Substitutions in an antibody Fv against a Pseudomonadota mobilization protein

The target, a mobilization protein from Pseudomonadota or possibly one domain of it: MATLEQQLAELEQKTARLKDKIKKQDTAEKVVIGGMMLAYARKNPNNAKRLLELMQTELREQDLKRVQRAVSELNLVVGNAELASIGNHQGGNYANT

The starting Fv, with heavy chain (HC) and light chain (LC) each numbered sequentially: VH: EVKLLESGPGLVQPSQTLSLTCTVSGFSLTSYQVSWVRQPPGKGLEWIAAITGSGSTYYNSALKSRLSINRDTSKSQVFLKMNSLQTEDTAIYFCTRFSIIGLYQYWGPGTMVTVSS VL: DIQMTQSPPSLSASLGDKVTITCQASQDIYNNVAWYQQKPGKAPRQLIRYGNLLDLGTPSRFSGSGSGRDFSFSISNVASEDIASYYCLQNVYPSTFGAGTKLEIK

Predicted complex (target, then binder):
């Protein structure tokens, strides 16, 4: 028969495991929503611009550093659309990436 | 129309504190970051400090112990202070607006600061 | 901090030449590079952002390329108004400039 001290240790371990499971589920949901938002932004330059504006105002500095690849990709979406909407450039062709 | 304009003392002595003001128009300080960049005579550009739309501050690591950046959003002014001036702090000081979409598209004309006894 | 190694420190070109300036970042910065022109006594002017996107009003004879760590800036058909210093900048925080390249026209 388990001692009271052993029973307490078992409950503490179960609580730690349940907390870890909750955290993993929360992380999984964030990844899904984040992926959806990036896909949505890639499809429409207006959405890309809006997401970039939110990232500048709402992200902490350290988080903005961690997403610089996304910043780079979304800026190409916005920049290429702006060049296309201007039409022909004066005296030549615009670069397209 | 976006404009930035620097003002400062021109001539200062070593060990004194530099105080610079960037007065902006055409945008809100709560929506855009303002950065300071300096250029010693005949030398390159050096980024030194920034204040974001949310009021967070950032400094060049080599200068951080001597720098302070603040703002008054109601007056559209950004202030830079630099303590313990030395002759190598002689430079043109520019303020510029930053965004992650446009980067540094808008600059002030710069103000010359000479540190000399 | 991310270092930007810019070369050459100076260039001498004839009118109509093509010139190329390079910057190498000390780490992967994706395409987070901008290029600036500075004429004597003036503030810098941003010409290119995010590697190859020309800012509005930048002549098409200016171009940028590269990603990761190695970046190039080129001027085709160099003109007398191109006499200036040119700087790369990385904008992965904190921003840092290359040392600059002085362009002279023969």
């Amino acid at each position: 028969m388990a001692t009271l001290e052993q029973q307490l240790a078992e409950l503490e371990q179960k609580t730690a495991r349940l907390k870890d499971k909750i955290k993993k589920q929360d992380t999984a949901e964030k990844v899904v929503i984040g992926g959806m938002m990036l896909a949505y932004a890639r499809k429409n330059p207006n959405n890309a611009k809006r997401l970039l504006e939110l990232m500048q105002t709402e992200l902490r500095e350290q988080d903005l550093k961690r997403v610089q690849r996304a910043v780079s990709e979304l800026n190409l979406v916005v920049g290429n659309a702006e060049l296309a909407s201007i039409g022909n450039h004066q005296g030549g062709n615009y670069a397209n990436t | 129309e976006v404009k930035l304009l620097e003002s400062g003392p021109g001539l200062v002595q070593p060990s004194q504190t530099l105080s610079l003001t960037c007065t902006v128009s055409g945008f809100s300080l709560t929506s855009y970051q303002v950065s300071w960049v300096r250029q010693p005579p005949g030398k390159g550009l050096e980024w030194i400090a920034a204040i974001t739309g949310s009021g967070s501050t950032y400094y060049n690591s080599a200068l951080k112990s001597r720098l302070s950046i603040n703002r008054d959003t109601s007056k559209s002014q950004v202030f830079l202070k630099m303590n313990s001036l030395q002759t190598e702090d002689t430079a043109i000081y520019f303020c510029t607006r930053f965004s992650i979409i446009g980067l540094y598209q808008y600059w002030g004309p710069g103000t010359m600061v000479t540190v000399s006894s | 901090d991310i270092q930007m190694t810019q070369s050459p420190p100076s260039l001498s070109a004839s009118l109509g030449d093509k010139v190329t300036i390079t910057c190498q970042a000390s780490q992967d910065i994706y395409n987070n590079v901008a290029w600036y022109q500075q004429k004597p006594g003036k503030a810098p002017r941003q010409l290119i952002r995010y590697g190859n996107l020309l800012d509005l009003g930048t002549p098409s004879r200016f171009s940028g390329s590269g990603s990761g760590r190695d970046f190039s800036f080129s001027i085709s058909n160099v003109a007398s108004e191109d006499i200036a210093s040119y700087y790369c900048l990385q904008n992965v925080y904190p921003s840092t400039f290359g040392a600059g390249t002085k362009l002279e026209i023969k």

Every structure and effect described here is a computed prediction rather than a measurement.

1. The first variant is LC Y50D. In the starting design, our initial template, LC Tyr50 of CDR-L2 rests against the target's Val71, Ser72 and Asn75 and hydrogen bonds to Asn75. The variant's predicted affinity is far lower than the template's. The model cannot place the complex with confidence, so there are no new contacts to read. A short, charged aspartate is probably a poor substitute for a ring lying along a helix. The template is unchanged.

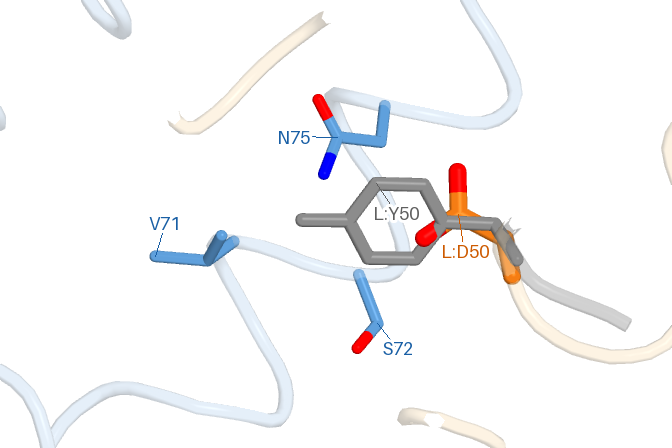
LC Y50D beside target Val71, Ser72 and Asn75, with the old side chain in gray, the new one in orange and the target's residues in blue. Throughout, dashed lines are the polar contacts of just the one model drawn; the text follows the consensus of the predictions, so the two can differ.

2. HC I101D replaces a CDR-H3 isoleucine that touches the target's Leu52. With this substitution, the modelled complex appears far less stable than the template's. Again, no reliable binding arrangement emerges. A likely cause is that a carboxylate sheds water at a high cost, which a neighbouring leucine cannot repay. HC Ile101 stays.

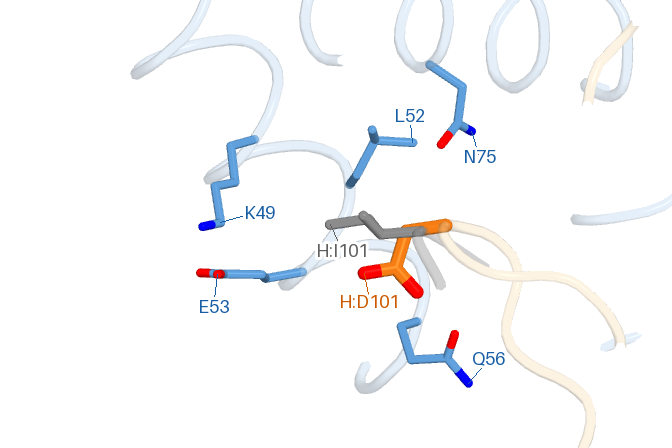
HC I101D with target Lys49, Leu52, Glu53, Gln56 and Asn75.

3. HC S54R changes a CDR-H2 serine that has no consistent contact with the target. As a result, predicted affinity is gained. The arginine lies against target Thr57 and Glu58 and hydrogen bonds to the Glu58 backbone, although LC Asn32 loses its hydrogen bond to target Ser72. The longer side chain seems to bridge a gap that serine cannot, reaching the end of a target helix. This variant becomes the template.

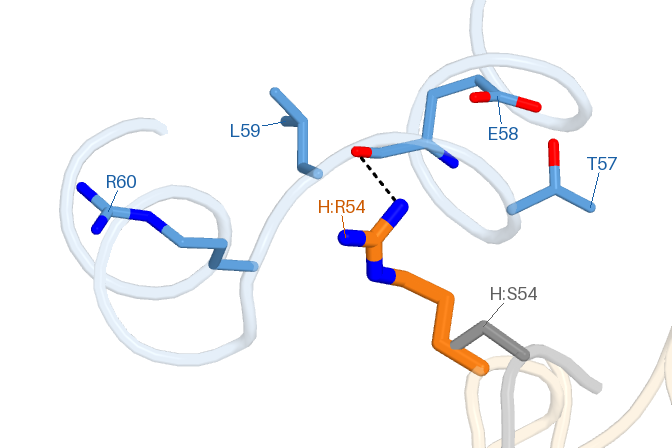
HC S54R with target Thr57, Glu58, Leu59 and Arg60.

4. This variant combines HC I100Y and LC Y30M. HC Ile100 nestles among target Leu52, Gln56, Leu64 and Val71, with backbone hydrogen bonds to Gln56 and Asn75, while LC Tyr30 lies against target Gln68 and Arg69. Carrying both substitutions, the binder is expected to attach less firmly. HC Tyr100 keeps the backbone bonds but loses Leu52, and LC Met30 touches the same residues as its predecessor. Elsewhere, LC Asn32 loses its bond to target Gln68, and LC Tyr50 its contact with target Ser72. The bulky ring may fit the hydrophobic patch less well than isoleucine, but the two substitutions cannot be judged separately. Neither is kept.

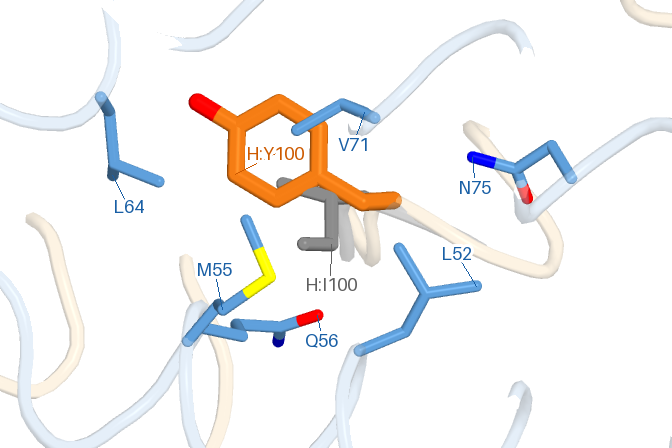
HC I100Y with target Leu52, Met55, Gln56, Leu64, Val71 and Asn75.

5. LC Y50G removes the side chain that covers target Val71, Ser72 and Asn75. Compared with the template, this variant seems to have lower affinity in the model. Glycine makes no lasting contact, and the losses spread: HC Ser31 gives up a backbone hydrogen bond to target Gln56, HC Ile100 leaves target Leu64, and LC Leu53 leaves target Leu76. Since glycine adds no charge, the missing tyrosine itself appears to matter, perhaps by helping to seat both chains. The template stands.

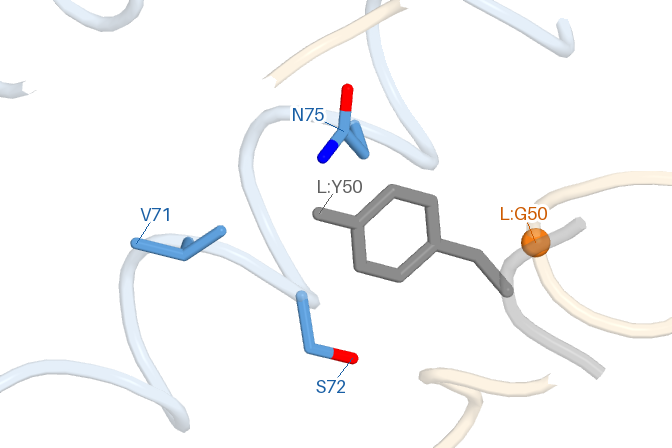
LC Y50G with target Val71, Ser72 and Asn75.

6. HC I101K puts a positive charge in place of the isoleucine next to target Leu52. The computed complex appears less stable than the template's. The lysine forms a salt bridge with target Glu82 but no longer touches Leu52. Taken with the aspartate result, this suggests that nonpolar contact is worth more here than a charge of either sign. The substitution is dropped.

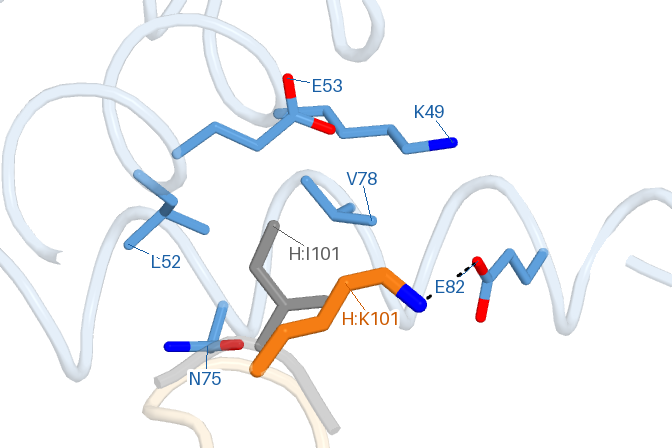
HC I101K with target Lys49, Leu52, Glu53, Asn75, Val78 and Glu82.

7. HC R54Y and HC Y58H are made together in CDR-H2. In the template, HC Arg54 contacts target Thr57 and Glu58, and HC Tyr58 leans on target Glu61. The pair brings a predicted loss of affinity. Yet HC Tyr54 spans target Thr57 through Arg60 and hydrogen bonds to the backbones of Thr57 and Glu58, while HC His58 both touches and hydrogen bonds to Glu61. At target Ser72, LC Asn32 regains its bond and LC Tyr50 loses contact. These contacts do not explain the decline, and neither substitution can be singled out. Both are set aside.

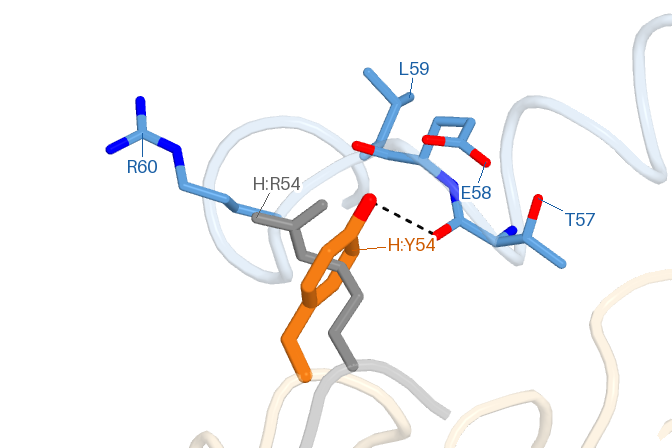
HC R54Y with target Thr57, Glu58, Leu59 and Arg60.

8. LC Y93E alters a CDR-L3 tyrosine that only grazes target Lys65 in the current template. The binder is predicted to attach about as firmly as before. The glutamate lies against Lys65 and forms a salt bridge with it, while the HC Ser31 backbone bond to target Gln56 disappears. An ion pair may yield little when both partners are already well served by water. LC Tyr93 is retained.

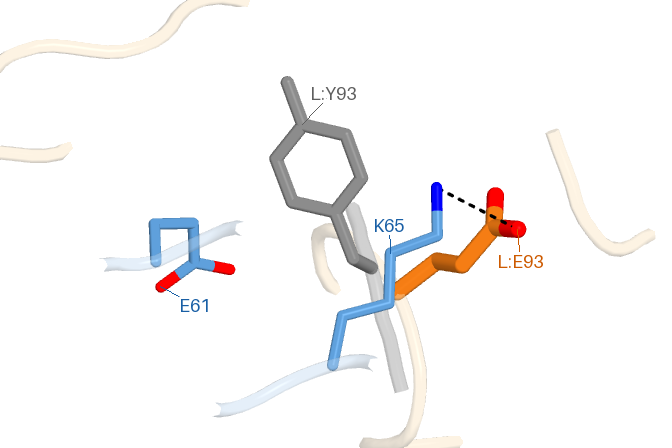
LC Y93E with target Glu61 and Lys65.

9. LC R49S changes a framework arginine that forms a salt bridge with target Glu82. The variant's affinity is computed to be lower than the template's. Serine has no steady contact with the target, and a restored bond from LC Asn32 to target Ser72 does not compensate. This ion pair, unlike the previous one, appears to contribute even though it comes from outside the CDRs. The arginine stays.

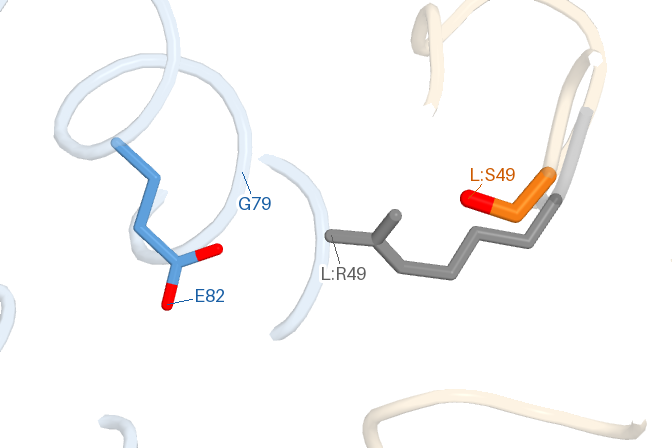
LC R49S with target Gly79 and Glu82.

10. LC N31H replaces a CDR-L1 asparagine that touches and hydrogen bonds to target Ser72. Carrying it, the predicted complex appears more stable than the template's. The histidine bonds to Ser72 through its backbone and reaches target Leu76, and HC Thr52 gains a hydrogen bond to target Glu61. The ring probably helps by covering nonpolar surface one helical turn beyond Ser72. This variant is the new template.

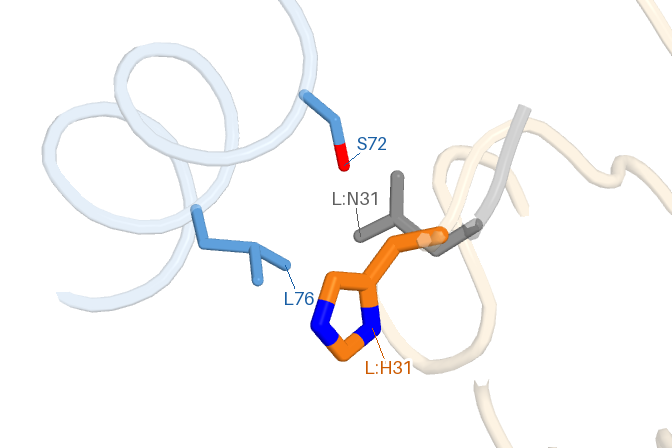
LC N31H with target Ser72 and Leu76.

11. HC I101M exchanges the isoleucine beside target Leu52 for a longer, unbranched side chain. Predicted affinity is essentially neither gained nor lost. Methionine keeps Leu52 and also touches target Lys49. Meanwhile, LC His31 loses its backbone bond to target Ser72, and the LC Asn32 bond to target Gln68 moves to that residue's backbone. Alongside the two charged variants, this suggests that hydrophobic character matters more here than exact shape. The template keeps isoleucine.

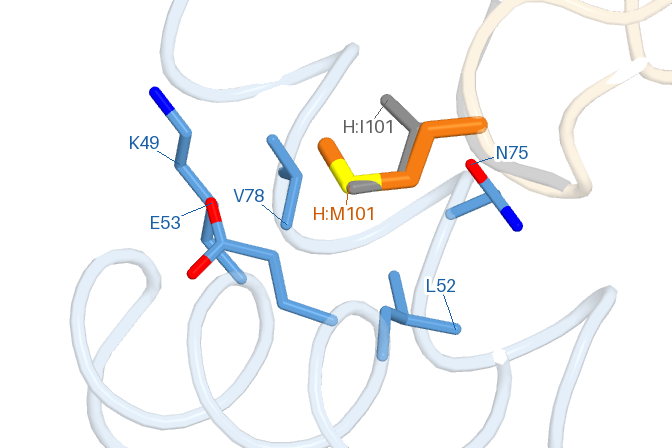
HC I101M with target Lys49, Leu52, Glu53, Asn75 and Val78.

12. This variant pairs HC F98W with LC N52Q. HC Phe98 in CDR-H3 makes no regular contact with the target, and LC Asn52 in CDR-L2 just brushes target Leu76. With both substitutions, the binder is expected to attach more firmly. HC Trp98 now meets target Gln56, and LC Gln52 settles against Leu76. LC Asn32 gains a bond to the backbone of target Gln68, while HC Ile100 loses target Leu64. Each larger side chain plausibly closes a small gap, though their separate contributions are unknown. Both enter the template.

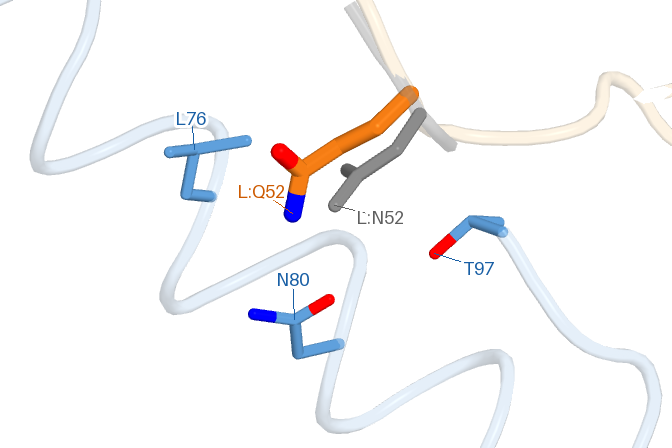
LC N52Q with target Leu76, Asn80 and Thr97.

13. HC S56E changes a CDR-H2 serine in marginal contact with target Glu61. The variant's modelled affinity is about the same as the template's. The glutamate lies against target Arg60 and Glu61 and hydrogen bonds to the Glu61 backbone, and HC Ile100 picks up target Met55. The cost of bringing two acidic residues together may offset these additions. The substitution is not carried forward.

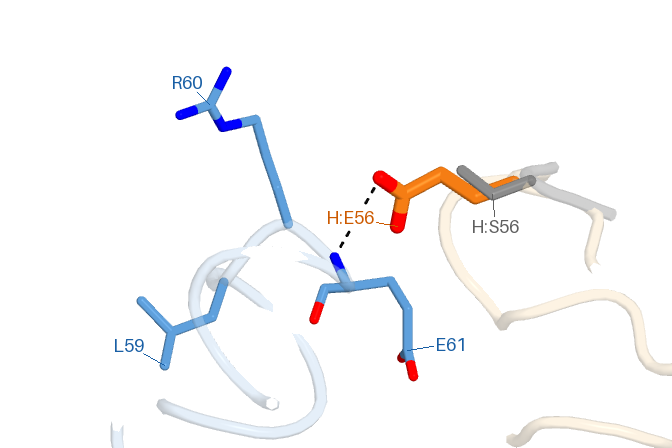
HC S56E with target Leu59, Arg60 and Glu61.

14. HC R54K is combined with LC Y50N. HC Arg54 now hydrogen bonds to the backbone of target Thr57, and LC Tyr50 still covers target Val71, Ser72 and Asn75. The modelled complex appears less stable than the template's. HC Lys54 touches target Glu58 and bonds to its backbone, while LC Asn50 keeps only a contact with Asn75, without the hydrogen bond. Given the earlier results at LC position 50, loss of the tyrosine is a likely cause, though the lysine may contribute. Neither is adopted.

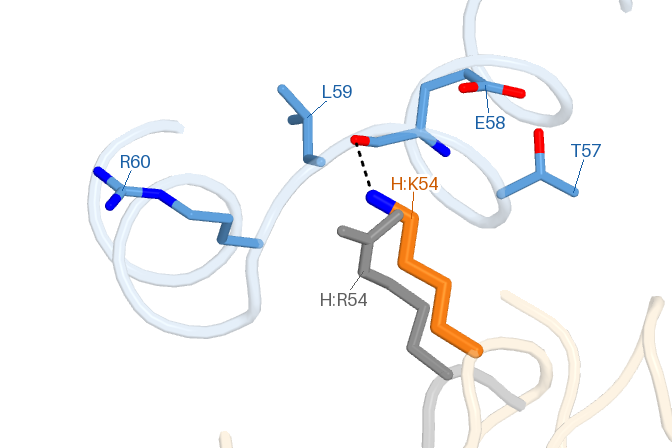
HC R54K with target Thr57, Glu58, Leu59 and Arg60.

15. LC Y93W enlarges the ring that now rests on target Lys65. The prediction is that the binder attaches with roughly equal firmness. Tryptophan touches target Glu61 as well as Lys65. Since glutamate also made little difference, this position seems tolerant of both size and charge. The template is unchanged.

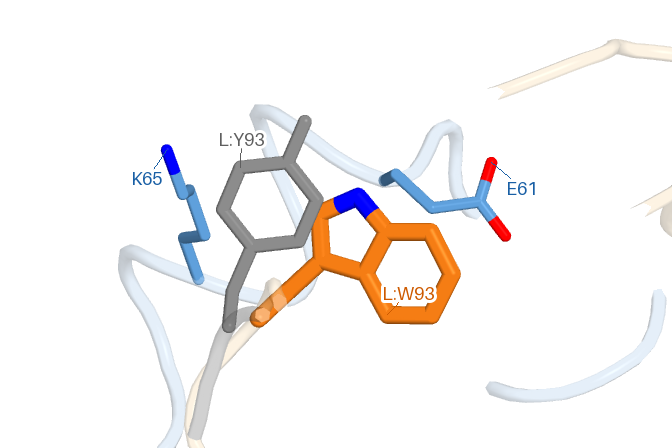
LC Y93W with target Glu61 and Lys65.

16. LC R49I puts a branched hydrophobic residue in place of the arginine paired with target Glu82. Affinity is lost, according to the prediction. Isoleucine finds no stable contact, and the binder shifts on the target. With serine also falling short, the position probably depends on arginine's reach and positive charge. LC Arg49 is retained.

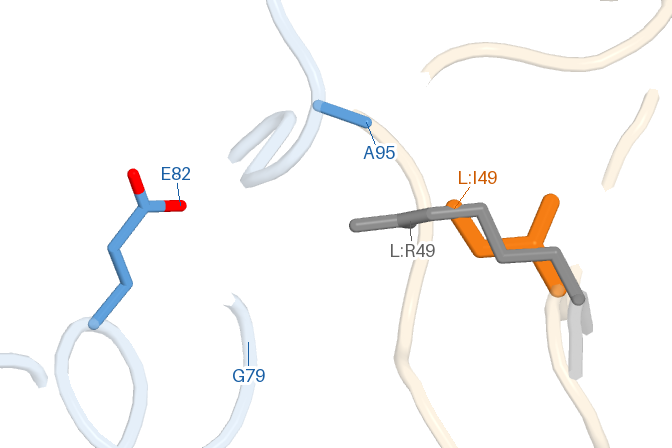
LC R49I with target Gly79, Glu82 and Ala95.

The best design is the template from variant 12, carrying HC S54R, HC F98W, LC N31H and LC N52Q. It is predicted to bind far better than the starting design, with moderate confidence in the modelled interface.

Its sequence: VH: EVKLLESGPGLVQPSQTLSLTCTVSGFSLTSYQVSWVRQPPGKGLEWIAAITGRGSTYYNSALKSRLSINRDTSKSQVFLKMNSLQTEDTAIYFCTRWSIIGLYQYWGPGTMVTVSS VL: DIQMTQSPPSLSASLGDKVTITCQASQDIYHNVAWYQQKPGKAPRQLIRYGQLLDLGTPSRFSGSGSGRDFSFSISNVASEDIASYYCLQNVYPSTFGAGTKLEIK

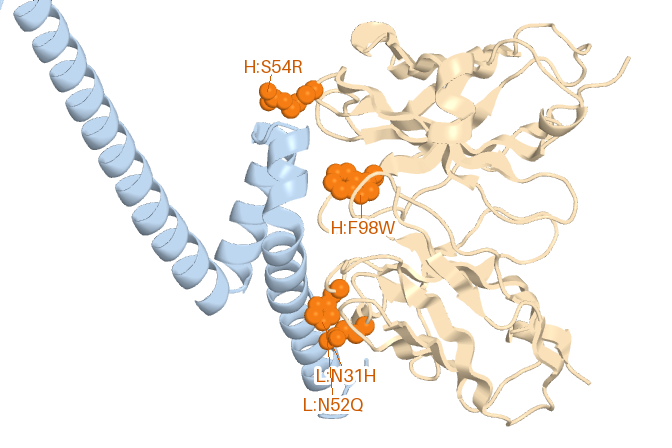
The whole final complex, with the target in pale blue, the binder in pale orange and the side chains that differ from the start as orange spheres.

For this target, the predictions favor a hydrophobic CDR-H3 tip. HC Ile100 meets target Leu52, Gln56 and Val71 and bonds through its backbone to Gln56 and Asn75, while HC position 101 offers isoleucine or methionine to Leu52. On the light chain, they favor LC Tyr50 across target Val71, Ser72 and Asn75, and LC Arg49 paired with target Glu82.

Around that core, the predicted gains come from side chains with more reach: HC Arg54 toward the backbone of target Thr57 and Glu58, LC His31 toward target Leu76 and, tested only as a pair, HC Trp98 on target Gln56 with LC Gln52 on Leu76. The changes tried at HC position 56 and LC position 93 add contacts without a clear benefit. The predictions argue against a charge at HC position 101, a small residue at LC position 50, and giving up the salt bridge at LC position 49.